# Minibinder variants against Arabidopsis beta carbonic anhydrase 3

A tryptophan marked this site on beta carbonic anhydrase 3 from Arabidopsis thaliana. It sat in a strand near the target's C-terminus, where both a strand and a helix of the 70-residue binder reached it. All structures and shifts in binding described here came from a computational assessment of predicted interfaces, and none was measured.

Target sequence: AKIKKLTDELEELDSNKLDAVERIKSGFLHFKTNNYEKNPTLYNSLAKSQTPKFLVFACADSRVSPSHILNFQLGEAFIVRNIANMVPPYDKTKHSNVGAALEYPITVLNVENILVIGHSCCGGIKGLMAIEDNTAPTKTEFIENWIQICAPAKNRIKQDCKDLSFEDQCTNCEKEAVNVSLGNLLSYPFVRERVVKNKLAIRGAHYDFVKGTFDLWELDFKTTPAFALS

Starting binder: MSELKEYRDLTFRIAFIRLESGKIVAELTLTLYIDEDGNVVEVIRVPKDGEGIELLKRLADILTDVFVNQ

The predicted pose of the binder on its target:
Amino acid sequence: AKIKKLTDELEELDSNKLDAVERIKSGFLHFKTNNYEKNPTLYNSLAKSQTPKFLVFACADSRVSPSHILNFQLGEAFIVRNIANMVPPYDKTKHSNVGAALEYPITVLNVENILVIGHSCCGGIKGLMAIEDNTAPTKTEFIENWIQICAPAKNRIKQDCKDLSFEDQCTNCEKEAVNVSLGNLLSYPFVRERVVKNKLAIRGAHYDFVKGTFDLWELDFKTTPAFALS
Amino acid sequence: MSELKEYRDLTFRIAFIRLESGKIVAELTLTLYIDEDGNVVEVIRVPKDGEGIELLKRLADILTDVFVNQ
């Protein structure tokens, strides 16, 4: 079975000489044969509903797939991918696609965890760190406007890590930007309420595909009532 | 924030975990004390040094800013 599965994967790689339609076809048939048909209980359940425990923000970077690196089964994680895994601050009129992608899993599906995964060699973070004040307009206006969400991370790293190489500054900023996004999550009223009431946990992470490591930092939240007697 | 009036304090235990070992390699406890009006009036940090502690200190700054209403 293991040897058969590897052989099938090698044959699929050979089919990458085919046109895009054939690549899509062979990919789906591989999934259908090796996953869908082998897991009928799972897919019968998913046909009825979804009950994910995780909401995951990860980069759209082709080298980072949360389900792959964390071995999520279908149905376990509600996944949002964007440039540099950013969460903007709460704003009813801006980035409504992100607002909806937060509101639905949190208030409708009742996920218990939010995980924001930064990663090594992030092009969006490198782009953010490379922007200079008062430069001429650039060719990538959507990207540049989007990555400004984490400008506070850039500013903090330029201040605190000015003696590090640019590469090391970028690595530090990858993690700092996750923390900016964690702070921005708390600007959403329905997130903050659930975190304060210990019904929702938020966590930051950094996946390093150069070293094959995964760092996790988590917040355990506790409160003390204003009235000690209650 | 007015929703904080029912609390005396909010405490975050922030832990940095190296997943290969499963070990907590740094921690920081951040406590925000709340007055009668729901305002943060005192902030206490207790770091436990380790790899990643500077990242946790910066996260504590961000969390403090979120709740202090600066």

The binder's first strand paired backbone to backbone with the target strand carrying that tryptophan, W217, and the pairing extended from target F214 to A226. The binder's helix lay alongside, touching target R156, the stretch from K175 to G183, and R192. Its N-terminal loop reached target R192 and V196.

Residues numbered above 150 belong to the target, and every change was made in the binder. Each variant was compared with the parent sequence, meaning the best design up to that point.

## The paired strand and its flanks

The variant R8->E/T11->Q/R13->D came out behind in the prediction. All three changes lay in the binder's strand. E8 lost the backbone hydrogen bond to target T224 and rested on A226, while Q11 stayed paired with K222. D13 kept the backbone bond to D220 but gave up arginine's salt bridge to it. Either loss may have contributed, and the starting design remained the parent sequence.

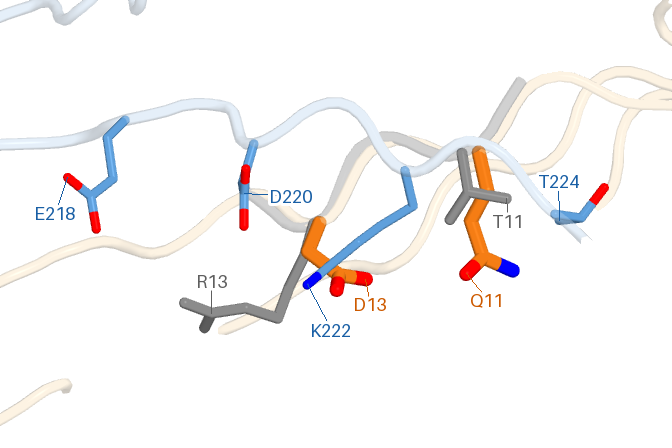
R13->D and T11->Q near target E218, D220, K222 and T224, with old side chains in gray, new ones in orange and target residues in blue. In every panel, a dashed line is a polar contact in that particular model; the discussion ignores those that don't recur across predictions.

R8->E/D9->E/L10->I finished level with the parent sequence and was not kept. Positions 8 and 9 both lost their hydrogen bonds to target T224, and I10 only grazed F221, where leucine had lain against F221 and T223. Binder T11 gained a hydrogen bond to T224, which may have offset some of this loosening.

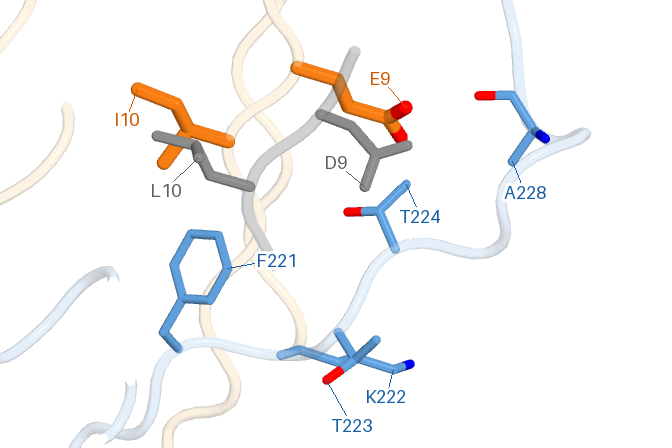
D9->E and L10->I beside target F221, K222, T223 and T224.

On its own, R8->E left the prediction about where it was. The glutamate retained the backbone bond to target T224 and lay against T224 and A226. Arginine had formed no salt bridge here, which probably explained why reversing the charge was tolerated.

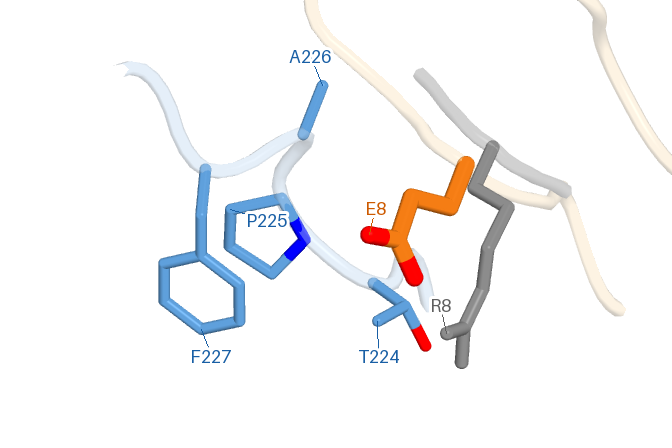
R8->E with target T224, P225, A226 and F227.

E6->P, in the binder's N-terminal loop, came out far behind. Proline still touched target A226 but no longer made a backbone hydrogen bond with it, and neighboring Y7 left V196 and T223. The salt bridge from binder R13 to D220 also disappeared. Proline has no amide hydrogen and restricts backbone rotation, so it may have distorted the loop's approach to the paired strand.

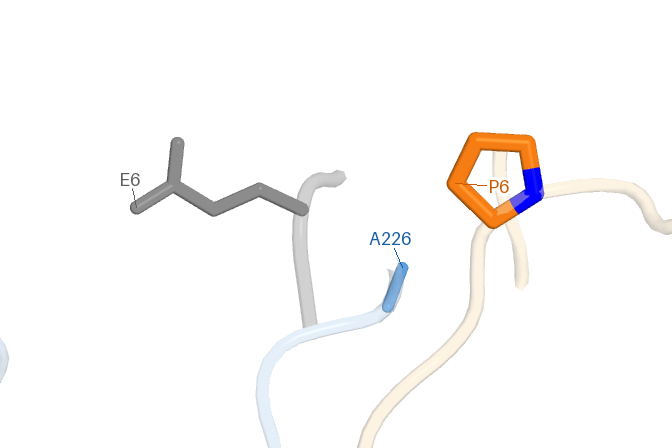
E6->P beside target A226, with the old binder laid onto the new pose.

With L10->S/R58->Y, the design fell behind in the prediction. In the strand, the small polar serine left target F221 and T223 for P225. In the helix, tyrosine spread over R156, E176, N179 and V180 but could not replace arginine's salt bridge to E176. The binder also shifted, with T11 pairing with T224 instead of K222. Losing a hydrophobic anchor may have let the strand slip, although neither change was tested alone.

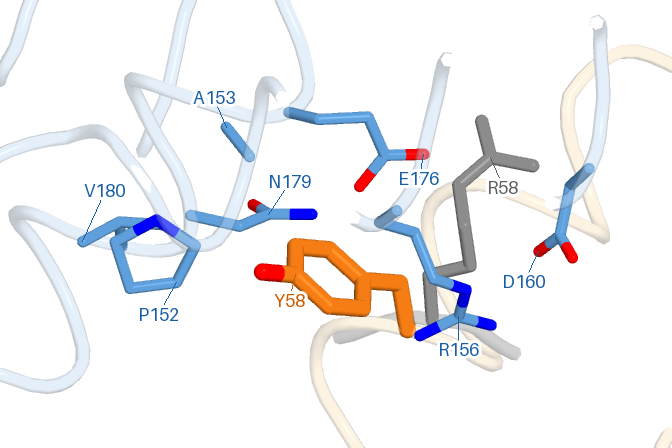
R58->Y among target R156, D160, E176, N179 and V180.

R18->F, at the far end of the binder's strand, came out neither ahead nor behind. The salt bridge to target D215 vanished, phenylalanine found no lasting partner, and binder L19 and E20 lost contacts as well. This end of the interface appeared to tolerate some fraying.

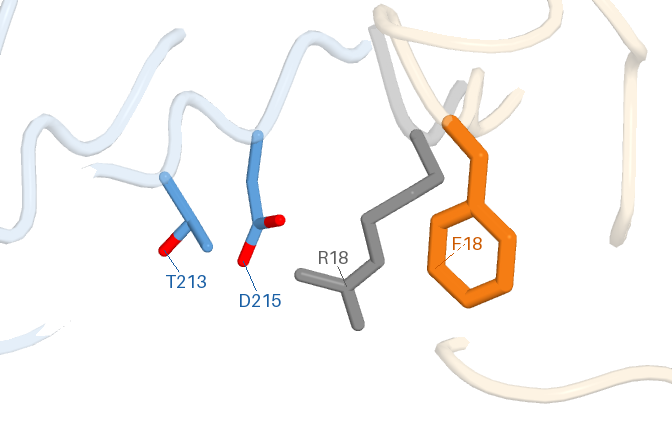
R18->F near target T213 and D215.

R8->E/T11->Q also ran level with the parent sequence. Both positions kept their backbone bonds, to target T224 and K222 respectively, and E8 additionally reached A226 and L229. The first variant had differed only by R13->D, suggesting that the aspartate carried a cost in that particular combination.

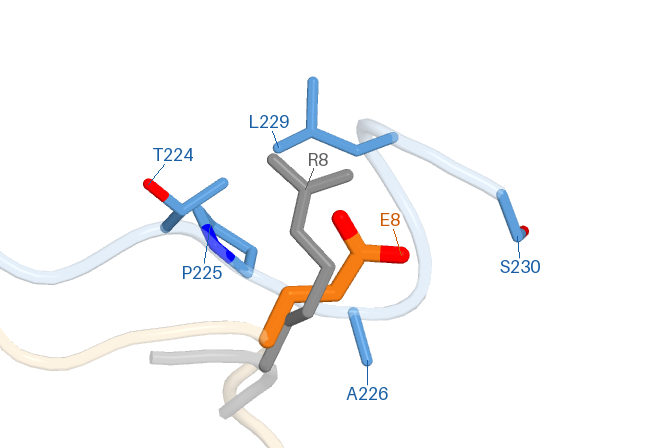
R8->E alongside target T224, P225, A226 and L229.

For D9->N/R13->D/F16->A, the prediction was essentially unchanged. N9 reproduced aspartate's hydrogen bonds to target T224. D13 sat close to the like charge of D220 but formed a salt bridge with K222, plausibly a compensation. A16 merely brushed L216 and W217, whereas phenylalanine had covered D215 and W217, so the ring seemed dispensable in this combination.

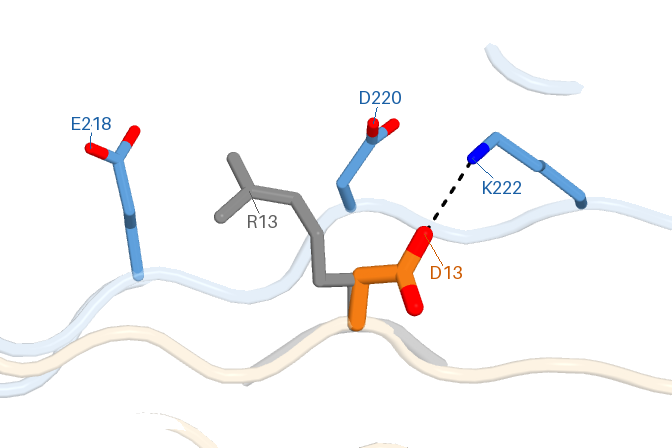
R13->D with target E218, D220 and K222.

## The helix face, the strand and the N-terminal loop

I62->V put the design behind in the prediction. Isoleucine in the binder's helix had fitted against target N179 and V180, while valine, one carbon smaller, made only glancing contact with N179 and G183. The salt bridges from binder R13 and R18 were lost too. The likeliest reading was that position 62 needed the extra reach to meet the target helix.

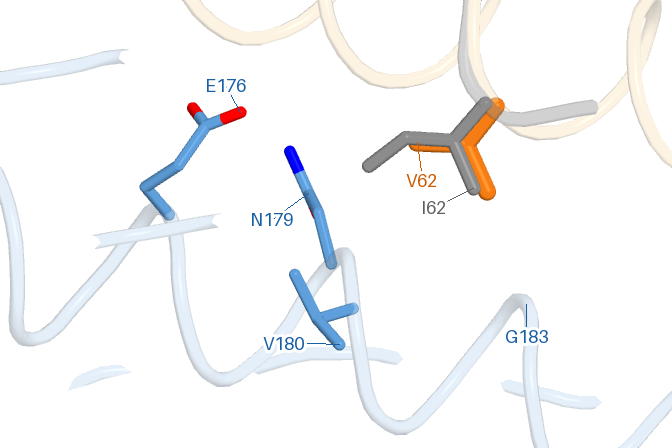
I62->V facing target E176, N179, V180 and G183.

D9->K came out even with the parent sequence. Lysine preserved the strand's backbone bond to target T224 and dropped the additional hydrogen bond that aspartate had made. Neither that extra bond nor the negative charge appeared necessary.

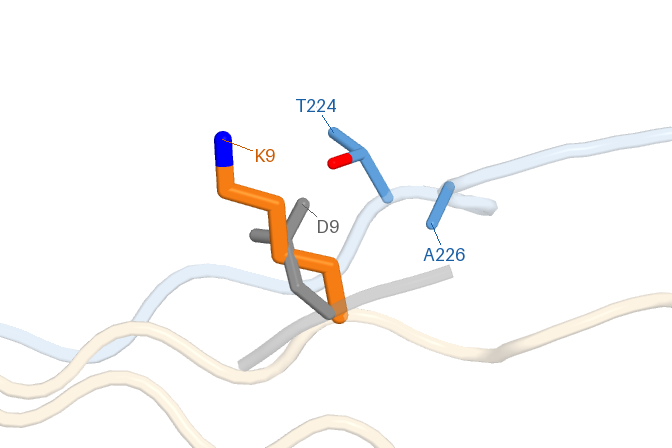
D9->K next to target T224 and A226.

The pair D9->E/R13->D made no appreciable difference to the prediction. E9 held both bonds to target T224 and added one involving the backbone at T223. D13 remained paired with D220, though now acid faced acid with no salt bridge. New contacts from binder L4 and K5 to the target's tail may have balanced that repulsion.

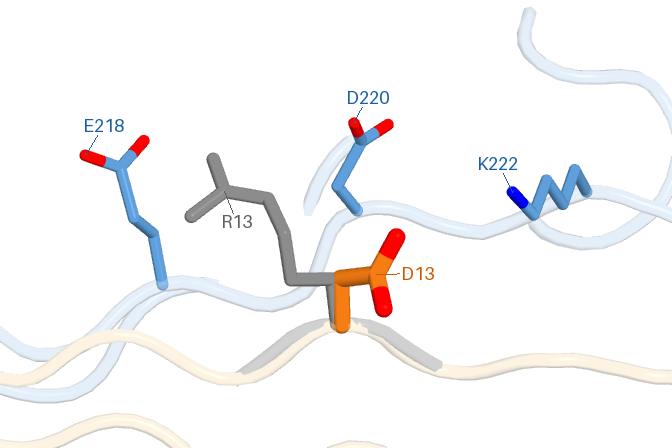
R13->D opposite target E218, D220 and K222.

D9->E alone likewise finished level. Here the glutamate lay against target T224 and bonded with T223, giving up the original hydrogen bonds to T224. Position 9 seemed able to adopt several arrangements at little cost, and the starting design was still the parent sequence.

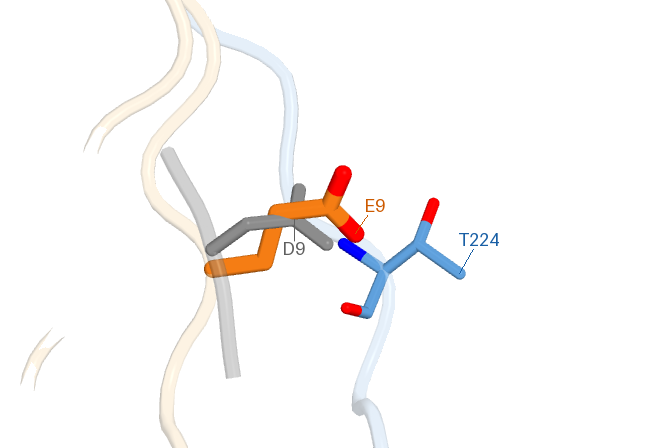
D9->E beside target T224.

E3->L came out ahead in the prediction and became the parent sequence. This loop position exchanged a salt bridge with target R192 for nonpolar contact with V196, and binder R8 gained contact with L229. Exposed salt bridges compete with water and often contribute little, so covering the valine may have been the better trade.

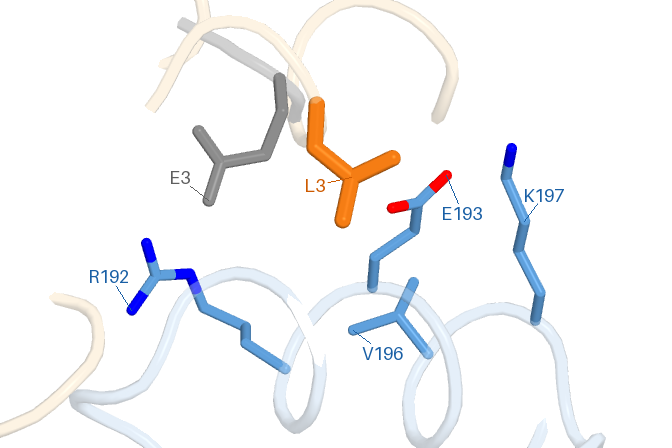
E3->L near target R192, E193, V196 and K197.

Added to that design, V66->I was level and was not carried forward. The larger helix residue kept its place over target G183 and extended to L186. However, binder L3 lost V196 and I62 lost V180, so the local gain may have been cancelled elsewhere.

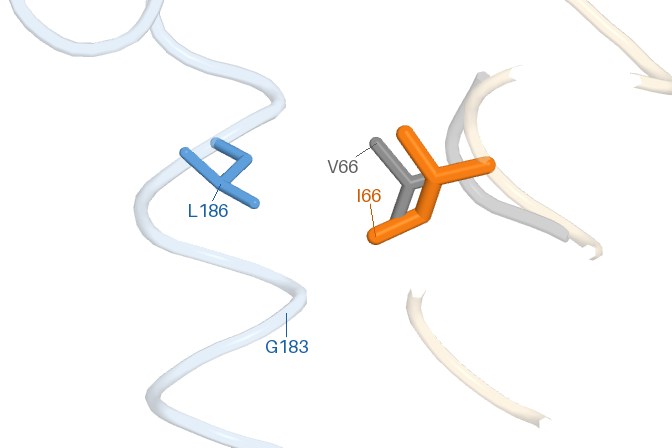
V66->I against target G183 and L186.

## The strand opposite target E218 to T224

L3->E/R13->D/I14->M edged slightly ahead in the prediction. Restoring E3 traded the contact with target V196 for the earlier salt bridge to R192. D13 stayed paired with D220, close to its negative charge, and formed a salt bridge with K222. M14 reached L219, whereas isoleucine had only skimmed E218, although binder L63 lost its own contact with L219. Methionine's flexible reach may have helped, but its share was not isolated. All three changes passed into the parent sequence.

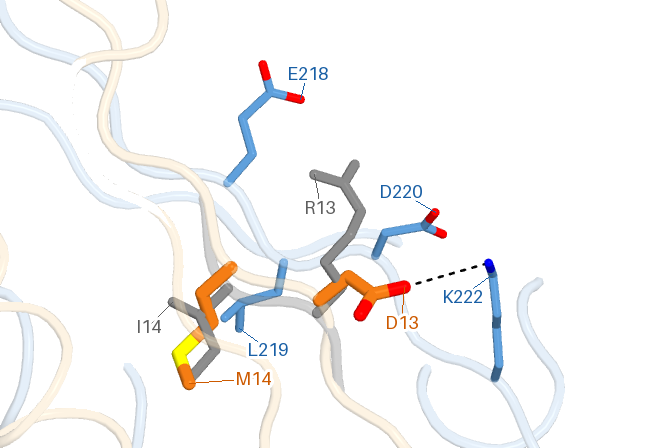
R13->D and I14->M with target E218, L219, D220 and K222.

R8->E/L10->I came out behind this parent sequence. E8 lost the backbone bond to target T224 and lay on T223, while I10 kept F221 but not T223. The loop rearranged too, breaking the bonds from binder E3 to R192 and E6 to A226. Both changes had been tolerated alongside D9->E in the starting design, so their cost apparently depended on the surrounding sequence.

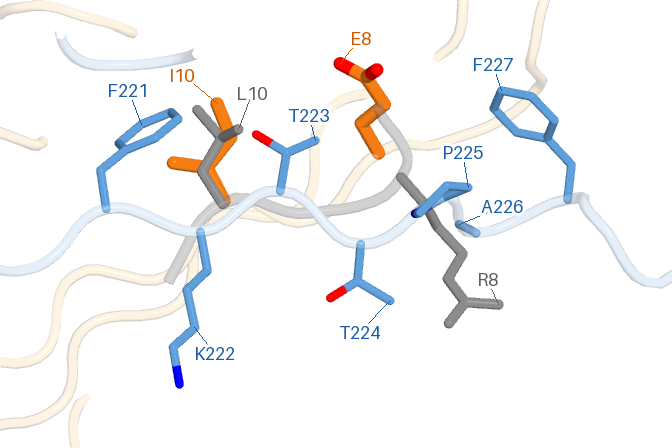
R8->E and L10->I along target F221 through F227.

T11->Q/F12->I moved ahead in the prediction, and both changes were kept. Q11 made the same backbone bond to target K222 as threonine had. I12 touched both L219 and F221, where the parent's phenylalanine had touched only F221, and binder F67 gained L186 and F221. A smaller, beta-branched residue suits a strand and may have made room for the helix to close in. That reading pointed to I12, though it was never tested without Q11.

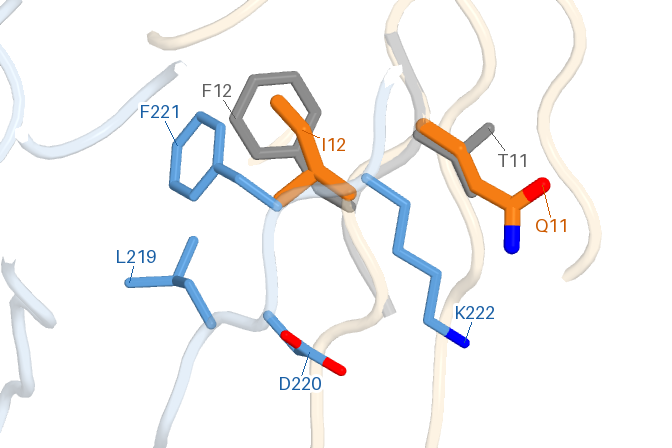
F12->I and T11->Q beside target L219, D220, F221 and K222.

R8->V dropped behind the new parent sequence. Arginine had paired with target T224 and rested on A226, but valine lost the bond and scarcely reached T223 and T224. Binder E6 and Y7 lost contacts as well. Since glutamate alone had been tolerated here, side-chain length or shape seemed a likelier cause than charge.

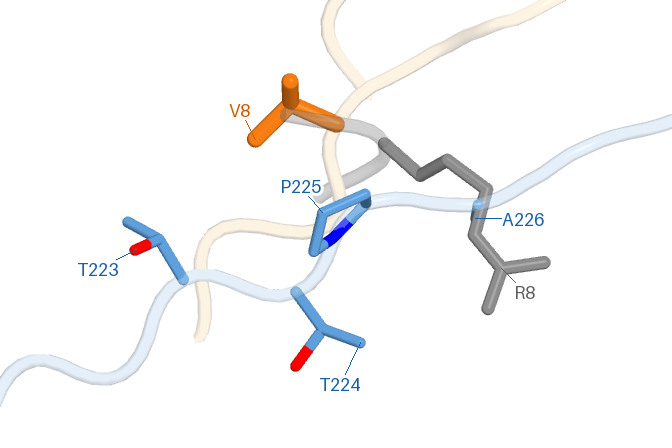
R8->V near target T223, T224, P225 and A226.

D9->L/A15->V came out level and was not adopted. L9 kept the backbone bond to target T224 and replaced aspartate's extra hydrogen bond with contact to A226, while V15 paired with E218 just as alanine had. Binder E6 and Y7 lost the same contacts as in the preceding variant, so those losses alone did not explain why R8->V had fallen behind.

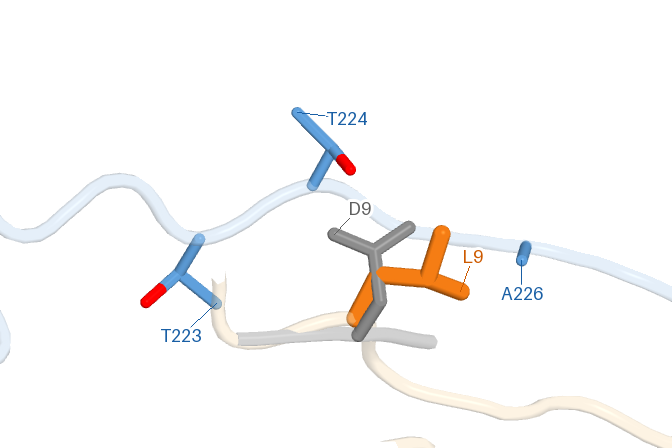
D9->L with target T223, T224 and A226.

## The interface as a whole

The best design carried T11->Q/F12->I/R13->D/I14->M relative to the start. It came out far ahead of the starting binder, and its interface was predicted with confidence.

Final binder: MSELKEYRDLQIDMAFIRLESGKIVAELTLTLYIDEDGNVVEVIRVPKDGEGIELLKRLADILTDVFVNQ

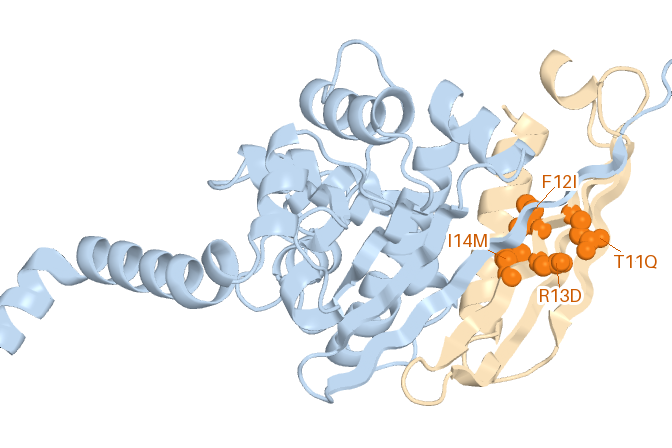
The final complex, with the target in pale blue, the binder in pale orange and side chains that differ from the start as orange spheres.

The predictions favored a binder strand paired in register with target F214 to T224, with hydrophobic side chains gathered around L219 and F221. Binder L10, I12 and M14 supplied these from the strand, and L59, L63 and F67 joined them from the helix. Polar Q11 and D13 continued the pairing, with D13 bridging to target K222. The changes at positions 11 to 14 were favored in combinations, and the effect of aspartate at 13 varied with its neighbors.

Along the helix, the predictions preferred isoleucine to valine at 62, against target N179 and V180, and accepted either at 66. The best design also retained R58 opposite target D160 and E176, and D61 opposite R156, though neither pairing was tested in isolation. In the loop, leucine at 3 was favored as a single change, even though the best design had glutamate.

Position 9 accepted acidic, basic, neutral polar and hydrophobic residues, and position 18 could do without its salt bridge. Position 8 fared better with a long side chain than with valine. The predictions went against shortening residue 62, against serine at 10 combined with tyrosine at 58, against some combinations containing glutamate at 8, and most strongly against proline at 6.